Student: What surface of the target, a putative carboxymethylenebutenolidase from Synechocystis sp., does this antibody Fv cover?

Tutor: In the modelled complex, it covers a helix rich in charged residues and several neighbouring loops. Every structure and every verdict on binding here comes from computation, not measurement.

Student: The target sequence is: MTVDIKTTLVTIPNQNLQIAGYLAEPVAVGQYPVVIVIQEIFGVNSHIRDVTERVAKEGYVAIAPAIYQRQAPGFEEGYTPEGIEAGRKLKDQTSSAEILSDLEATIAYAQTLPNVKPEEVGLIGFCFGGWIVYLGASLPTVKATASFYGAGIPHWAPGTAEPPITYTDKIQGTLYAFFGLEDTSIPMADTEQIEQALTKYQVNHKIFRYPGADHGFFCDQRASYNAEAAADAWQKVKQLFQTELK

The starting heavy chain (HC) and light chain (LC) are: VH: QVQLVQSGAEVKKPGSSVKVSCKASGGTFSSYAISWVRQAPGQGLEWMGGIIPIWGTANYAQKFQGRVTITADKSTSTAYMELSSLRSEDTAVYYCARDKYDFWSGYRGMDVWGQGTTVTVSS VL: QSVLTQPPSASGTPGQRVTISCSGSSSNIGSDTVNWYQQLPGTAPKLLIYSNNQRPSGVPDRFSGSKSGTSASLAISGLQSEDEADYYCAAWDDSLSGPVFGGGIKLTVL

Predicted structure:
Amino acid sequence: MTVDIKTTLVTIPNQNLQIAGYLAEPVAVGQYPVVIVIQEIFGVNSHIRDVTERVAKEGYVAIAPAIYQRQAPGFEEGYTPEGIEAGRKLKDQTSSAEILSDLEATIAYAQTLPNVKPEEVGLIGFCFGGWIVYLGASLPTVKATASFYGAGIPHWAPGTAEPPITYTDKIQGTLYAFFGLEDTSIPMADTEQIEQALTKYQVNHKIFRYPGADHGFFCDQRASYNAEAAADAWQKVKQLFQTELK
Amino acid sequence: QVQLVQSGAEVKKPGSSVKVSCKASGGTFSSYAISWVRQAPGQGLEWMGGIIPIWGTANYAQKFQGRVTITADKSTSTAYMELSSLRSEDTAVYYCARDKYDFWSGYRGMDVWGQGTTVTVSS
Amino acid sequence: QSVLTQPPSASGTPGQRVTISCSGSSSNIGSDTVNWYQQLPGTAPKLLIYSNNQRPSGVPDRFSGSKSGTSASLAISGLQSEDEADYYCAAWDDSLSGPVFGGGIKLTVL
């Protein structure tokens, strides 16, 4: 059952930075948990706006901050070779410390909204966003995290930062990770390392692996879209947020 | 493992066209780009263009723009390269290659090559 | 004219170490990774090195790659007679929106 929503372009302050954000929220009067929706390498594009709206239709205040606000304000690309090259290079120019700071600023901004339940924060993210939300799950206010095909979690960070897997001991909420078995960007061994780390530090978690699914299987605007995997993953996301965000 | 099998050798007249096929087996066709690279006798490798089947659009080296058409048929896992207005300097071996593209870590090169198709252009 | 510059030839003797160079620009090697291809006489090219220094399965560890700034190197230790081949460097070029090759270097094993 879905609800009517409204959408707004907002500005999220973080010290001297003004972060562009896409806000979707139920129109009905109420108090709703917040879910932060994190972009792929392409900026907050039509796919990310669609996901933000889908989350809001499930009864959440959903907000998508522009992760590239420092590197390329207004950056938005589709799924073209040029967009991929530009987005990948912007990803490599990011900073883990700045990403965490921007996530904290987004949470703080959402908590100023009159229809937001305090301290009920979820994260969902795709590809680069899957990487970011795994890192962001280490923030103590995050109760639920859905990480979709997050590449490089065990091995990569921009600059000299430690990869997100090294923050696993700080995750206090529940984390669901979603991977396609045909995804060559994320070897099976990486998904096993992630599972081992989550188990070692006693994080409440589930790992979903989808036969026949490739990188980007959730995005219905990409040729890699896998409707069966996407539908199952979405059911798991709804269960996660319904259970963990009250 | 992925294999790429190309169509056979061709002898062509100047001014005509050639269409070379490249059939993929043993892997996911739509997950990687297919690039076309040629090599004239005694010369180096020259990228002509490629297609990324998920997007359905081709990208061409400027030298070949307007003379080359690259297409893919996902249902048969086959890519095609057609070169028109042939000249004697188009005599070469034409290769297709699976162009491994990692959306995360970047360009990883051509990891699987077809056997090559010799095209001879002579009057 | 190739976008990436390689010397036209190199030579070595069996058992020696040889280094093969490649020069590019900020739009290719300087901003992206380098691949190396080996082409034995009469055969299709074979990917030898990717992502600057990674070897595909089946490539011996005596082949190694490195990159510094806008230049790249392929090193072959313990040179063998079957290493006699043409070697091409390659990289993605941002300005051309596609891969570019070096002119190739013919390695002779004496």

Numbering runs sequentially along each chain, without an antibody scheme. What happens with HC I54L in CDR-H2 and LC D32Q in CDR-L1?

Tutor: The variant ranks just as poorly as the start, which remains the parent sequence. Leucine shifts a hydrophobic branch and glutamine removes a negative charge, but neither design can be placed reliably on the target, so there are no contacts to compare.

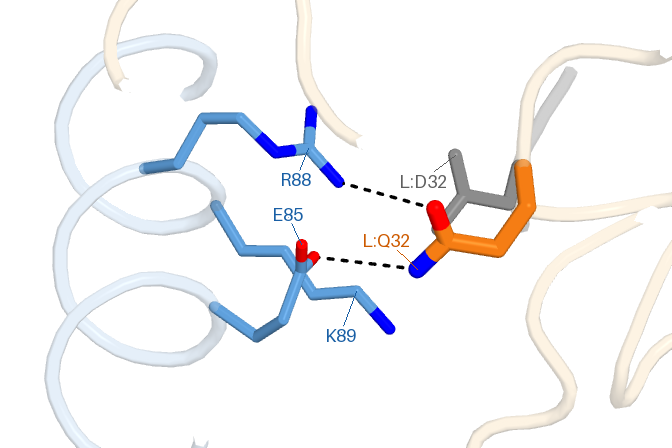
LC D32Q is shown near target Glu85, Arg88 and Lys89, with the old side chain gray, the new one orange and target residues blue. The close-ups each come from a single predicted structure, whose polar contacts are dashed; the description keeps to bonds found in a majority of the models.

Student: What about HC W55F/R108Y, in CDR-H2 and CDR-H3?

Tutor: The predicted effect is positive, and this becomes the parent sequence. Position 55 gets a smaller aromatic side chain, while 108 trades a positive charge for a phenol ring. The binding position is still uncertain, so contacts cannot explain the gain, and neither substitution can take sole credit.

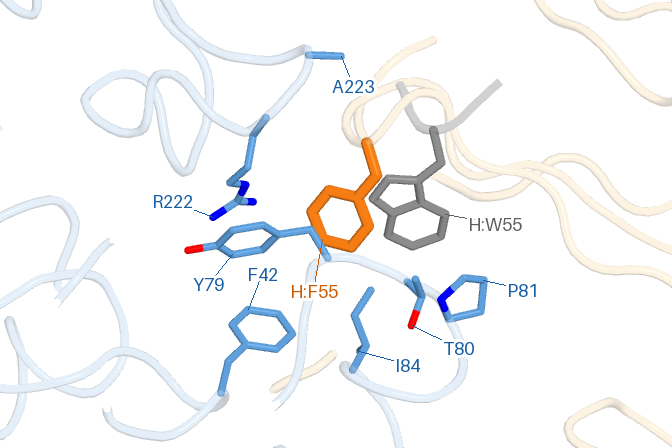
HC W55F is shown with target residues including Phe42, Tyr79, Ile84 and Arg222.

Student: And HC Y108R together with LC S31E, in CDR-L1?

Tutor: It ranks about the same, so the parent sequence stays. There is still no dependable placement. The tie suggests that HC Tyr108 is dispensable, although the added glutamate could mask its loss.

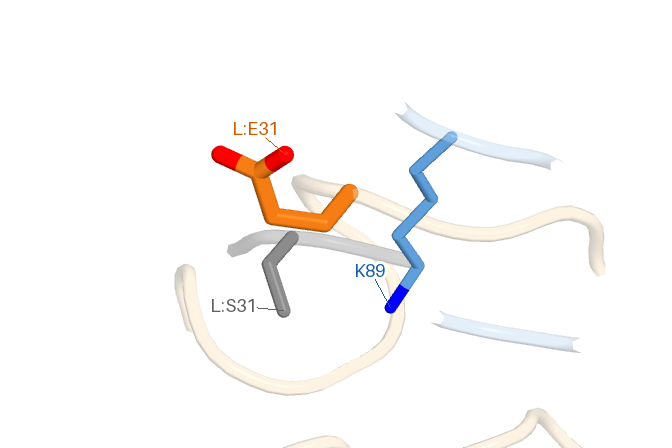
LC S31E is shown beside target Lys89.

Student: How does HC F103M/Y108R fare, with both substitutions in CDR-H3?

Tutor: This variant is expected to be a stronger binder and is carried forward. A defined interface now appears. HC Met103 nestles against target Ile41, Phe42, Cys127, His215 and Arg222, while HC Arg108 hydrogen-bonds to target Thr184, including its backbone. Flexible, nonpolar methionine plausibly suits that partly hydrophobic patch, and arginine is a far-reaching hydrogen-bond donor, but their contributions are not separated.

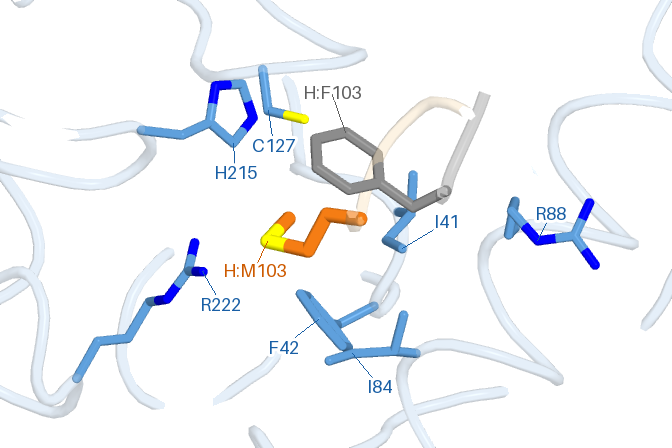
HC F103M is shown among target residues including Ile41, Phe42, Cys127 and His215.

Student: What does HC S31N, in CDR-H1, do by itself?

Tutor: The predicted effect is neutral, and it is not kept. HC Ser31 only grazes target Asp214, whereas asparagine hydrogen-bonds to target Asp183 and Ser185 and rests against His215. The binder shifts, bringing HC Ser30 to target Thr184 and HC Ile52 to target Ile84. However, HC Asp102 loses its hydrogen bond to target Ser185, and HC Met103 leaves target Phe42 and Arg222. The gains and losses seem to cancel.

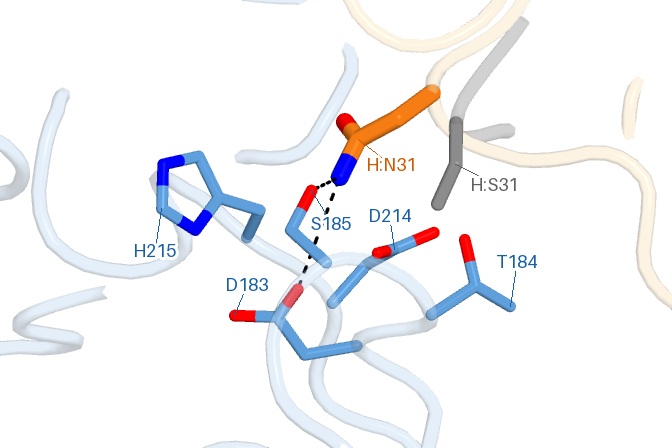
HC S31N is shown near target Asp183, Ser185, Asp214 and His215, with the old binder overlaid on the new pose.

Student: Suppose the substitutions are HC Y32S/F55M, in CDR-H1 and CDR-H2?

Tutor: The ranking is essentially unchanged, and the parent sequence stands. HC position 32 has no consistent target contact with either side chain. HC Phe55 brushes target Tyr79, while methionine there lies against target Thr80. HC Thr28 gains contact with target Glu182, and HC Ile54 with target Tyr79, and a likely repulsion between LC Asp94 and target Glu85 disappears. In exchange, HC Met103 loses target Cys127, and LC Asp32 loses its salt bridge to target Arg88.

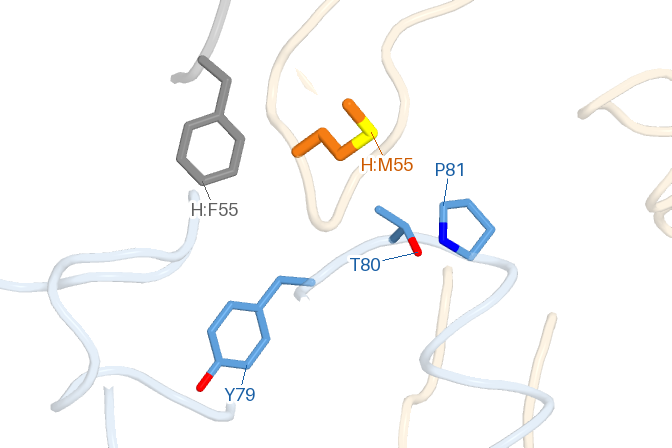
HC F55M is shown near target Tyr79, Thr80 and Pro81, with the old binder overlaid on the new pose.

Student: What is predicted for HC Y32F/M103F?

Tutor: It ranks worse and is dropped. The hydroxyl removed at HC 32 has no steady target partner, but HC Met103 sits in the patch around target Ile41 and Cys127. With both replaced, the binder no longer has a reliable placement, which leaves the cause unclear.

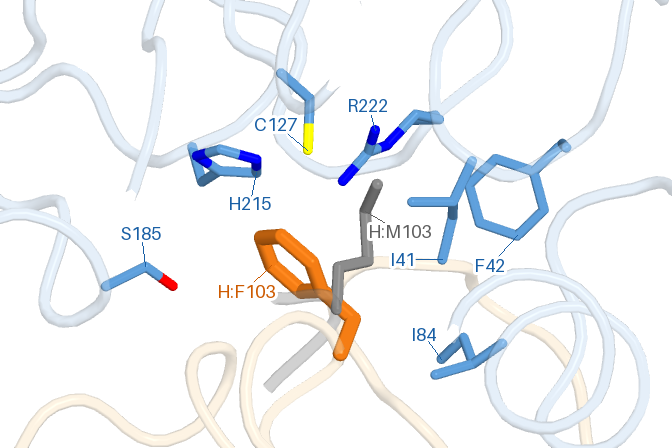
HC M103F is shown with target residues including Ile41, Phe42, Ser185 and His215.

Student: And HC A33T/M103F, which also touches CDR-H1?

Tutor: This one is expected to be a weaker binder, so it is set aside. HC Ala33 makes no lasting target contact, and threonine adds bulk and a hydroxyl there. The interface around HC Met103 again gives way to an uncertain arrangement.

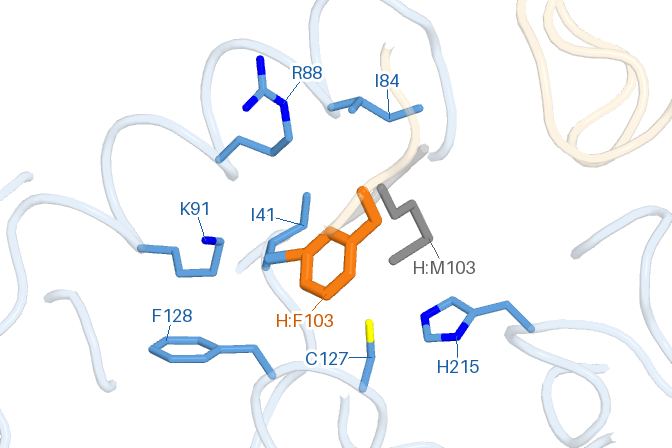
HC M103F is shown with target residues including Ile41, Lys91, Cys127 and Phe128.

Student: What about HC M103F with LC S51D, in CDR-L2?

Tutor: The predicted effect is negative, and the parent sequence is retained. LC Ser51 has no regular partner on the target, and the variant cannot be positioned with confidence. Losing HC Met103 is the common thread in these setbacks, though each includes another substitution.

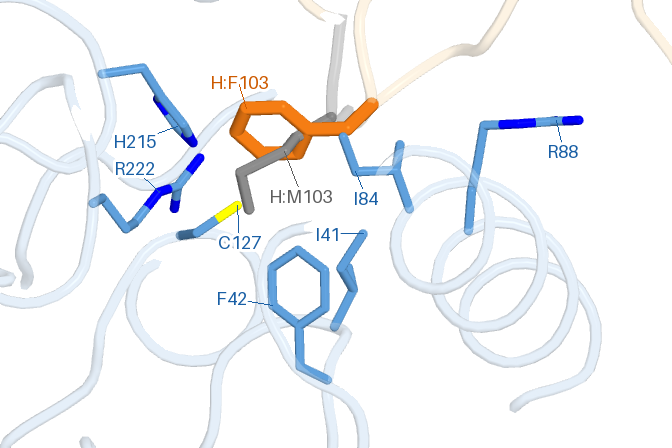
HC M103F is shown with target residues including Phe42, Arg88, Cys127 and Arg222.

Student: How does HC I54M/M103F compare?

Tutor: It ranks better and becomes the parent sequence. Where HC Ile54 leans on target Ala223, methionine reaches target His215, and its backbone hydrogen-bonds to the backbones of target Ala223 and Ser224. HC Phe103 keeps target Ile41, Cys127 and His215, gives up Phe42 and Arg222, and adds a hydrogen bond from its backbone to target Lys91. LC Asp32 gains a salt bridge to target Lys89, and LC Asp94 is no longer close to target Glu85.

Phenylalanine at HC 103 can therefore fit, depending on context. Perhaps unbranched methionine at HC 54 is one way of letting both loops settle.

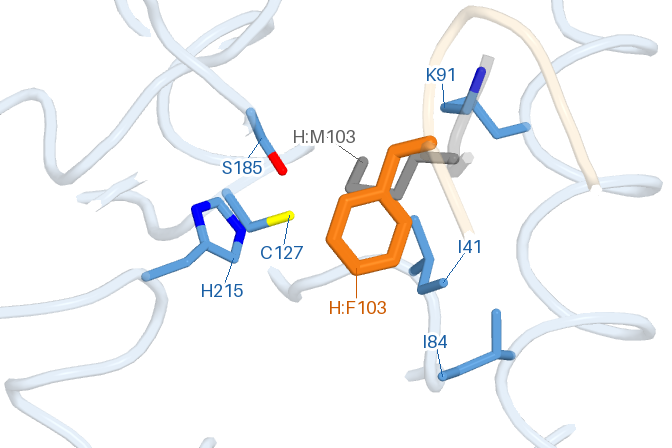
HC M103F is shown near target Ile41, Lys91, Cys127 and His215, with the old binder overlaid on the new pose.

Student: What follows from HC M54I/K100L, in CDR-H2 and CDR-H3?

Tutor: A weaker binder is expected, so neither substitution is kept. The contacts of HC Met54 with target His215, Ala223 and Ser224 give way to an unresolved placement. HC Lys100 has no stable target contact, but replacing its charge with leucine could affect the loop, so either change may be responsible.

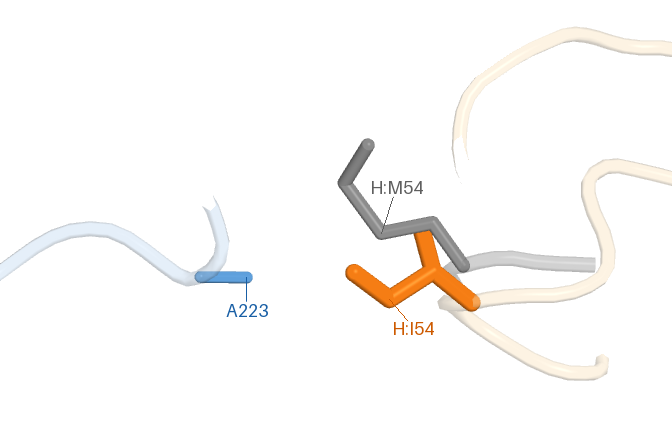
HC M54I is shown beside target Ala223, with the old binder overlaid on the new pose.

Student: And HC M54I/S105T, in the same two loops?

Tutor: It ranks about level with the parent sequence, which stays. HC Ile54 preserves the contact with target His215 and the backbone hydrogen bonds, and also lies against target Asp214 and Ser224. HC Thr105 just skims target Arg88, where serine has no steady contact. Those backbone bonds evidently do not require methionine.

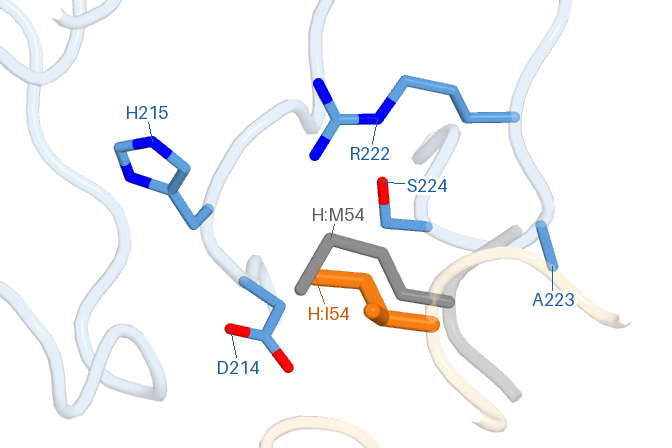
HC M54I is shown with target Asp214, His215, Arg222, Ala223 and Ser224.

Student: What happens with HC M54I/F103Y?

Tutor: Little change is predicted, and the variant is not adopted. HC Ile54 meets target Ile84 instead of His215, Ala223 and Ser224. HC Tyr103 keeps target His215 but exchanges Ile41, Cys127 and Lys91 for Phe42 and Arg222, hydrogen-bonding to the arginine, presumably through its hydroxyl. LC Asp32 loses target Lys89, LC Trp92 loses target Glu85, and LC Ser97 loses target Glu82, while LC Asp94 approaches the like-charged target Glu85. The new HC contacts may offset these costs.

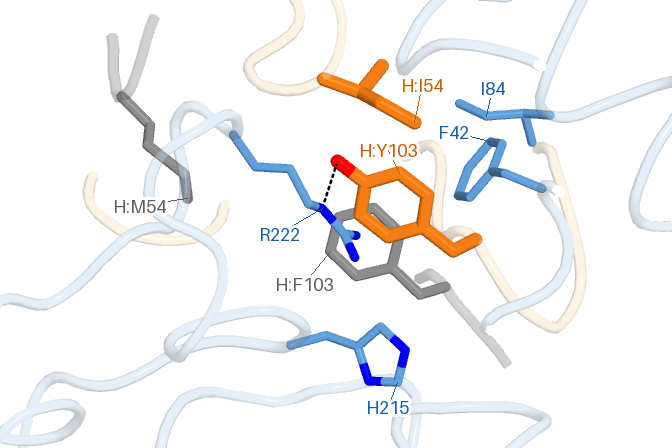
HC M54I/F103Y is shown near target Phe42, Ile84, His215 and Arg222, with the old binder overlaid on the new pose.

Student: How about HC S31Y/M54I?

Tutor: That variant ranks worse and is discarded. In the parent sequence, HC Ser31 hydrogen-bonds to target Asp214, and HC Met54 engages the adjacent target His215. The variant has no trustworthy placement. Tyrosine may be too bulky at 31, but its effect cannot be separated from that of M54I.

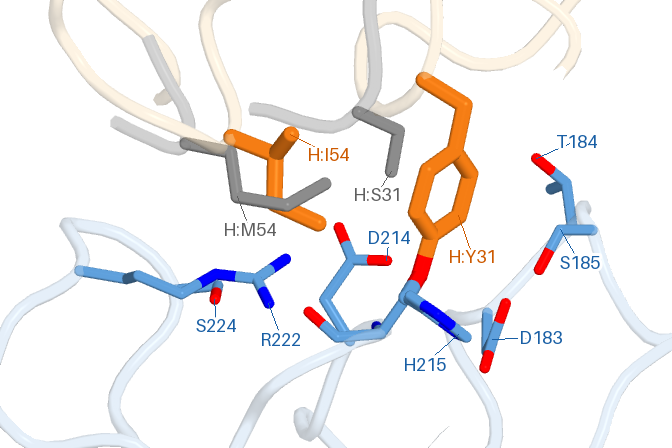
HC S31Y/M54I is shown with target residues including Asp183, Asp214, His215 and Ser224.

Student: Which design is best overall?

Tutor: The one carrying HC I54M/W55F relative to the start, with HC Phe103 and Arg108 restored and the LC unchanged. It ranks far better than the start, although its predicted interface is still weak. Its sequence is: VH: QVQLVQSGAEVKKPGSSVKVSCKASGGTFSSYAISWVRQAPGQGLEWMGGIIPMFGTANYAQKFQGRVTITADKSTSTAYMELSSLRSEDTAVYYCARDKYDFWSGYRGMDVWGQGTTVTVSS VL: QSVLTQPPSASGTPGQRVTISCSGSSSNIGSDTVNWYQQLPGTAPKLLIYSNNQRPSGVPDRFSGSKSGTSASLAISGLQSEDEADYYCAAWDDSLSGPVFGGGIKLTVL

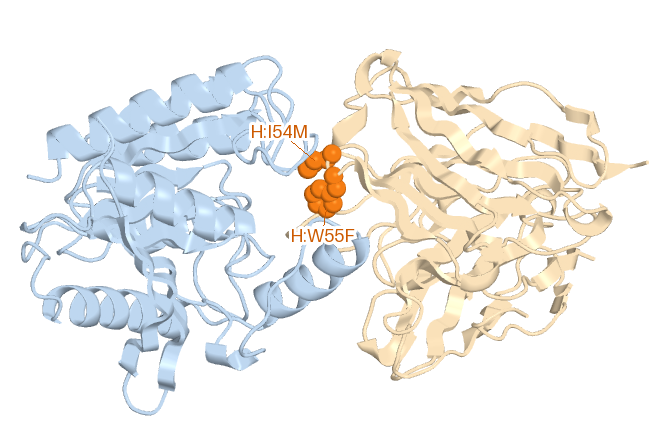
The whole final complex is shown with the target pale blue, the binder pale orange and the side chains that differ from the start as orange spheres.

Student: So what does this target want from a binder?

Tutor: The predictions favor hydrophobic and aromatic side chains in CDR-H2 and CDR-H3. HC Phe55 lies against target Phe42, Tyr79, Thr80, Ile84 and Arg222, and HC Met54 combines contact with target His215 and backbone pairing with target Ala223 and Ser224. HC 103 takes methionine, phenylalanine or tyrosine near target His215, depending on the surrounding sequence. HC Tyr101 covers target Ile84 and Glu85, and HC Trp104 meets target Ala151, Gly152 and Trp156, though no variant tests these two.

Around that core, the models favor small hydrogen-bonding residues at HC 30 and 31, facing target Asp214, and acidic ones at LC 32 and 94, facing the target's basic Arg88 and Lys89 patch, with some risk of repulsion from its Glu85. They suggest caution with a bulky residue at HC 31, and with pairing HC Ile54 and Phe103, which fares poorly in most backgrounds but holds level alongside HC Thr105.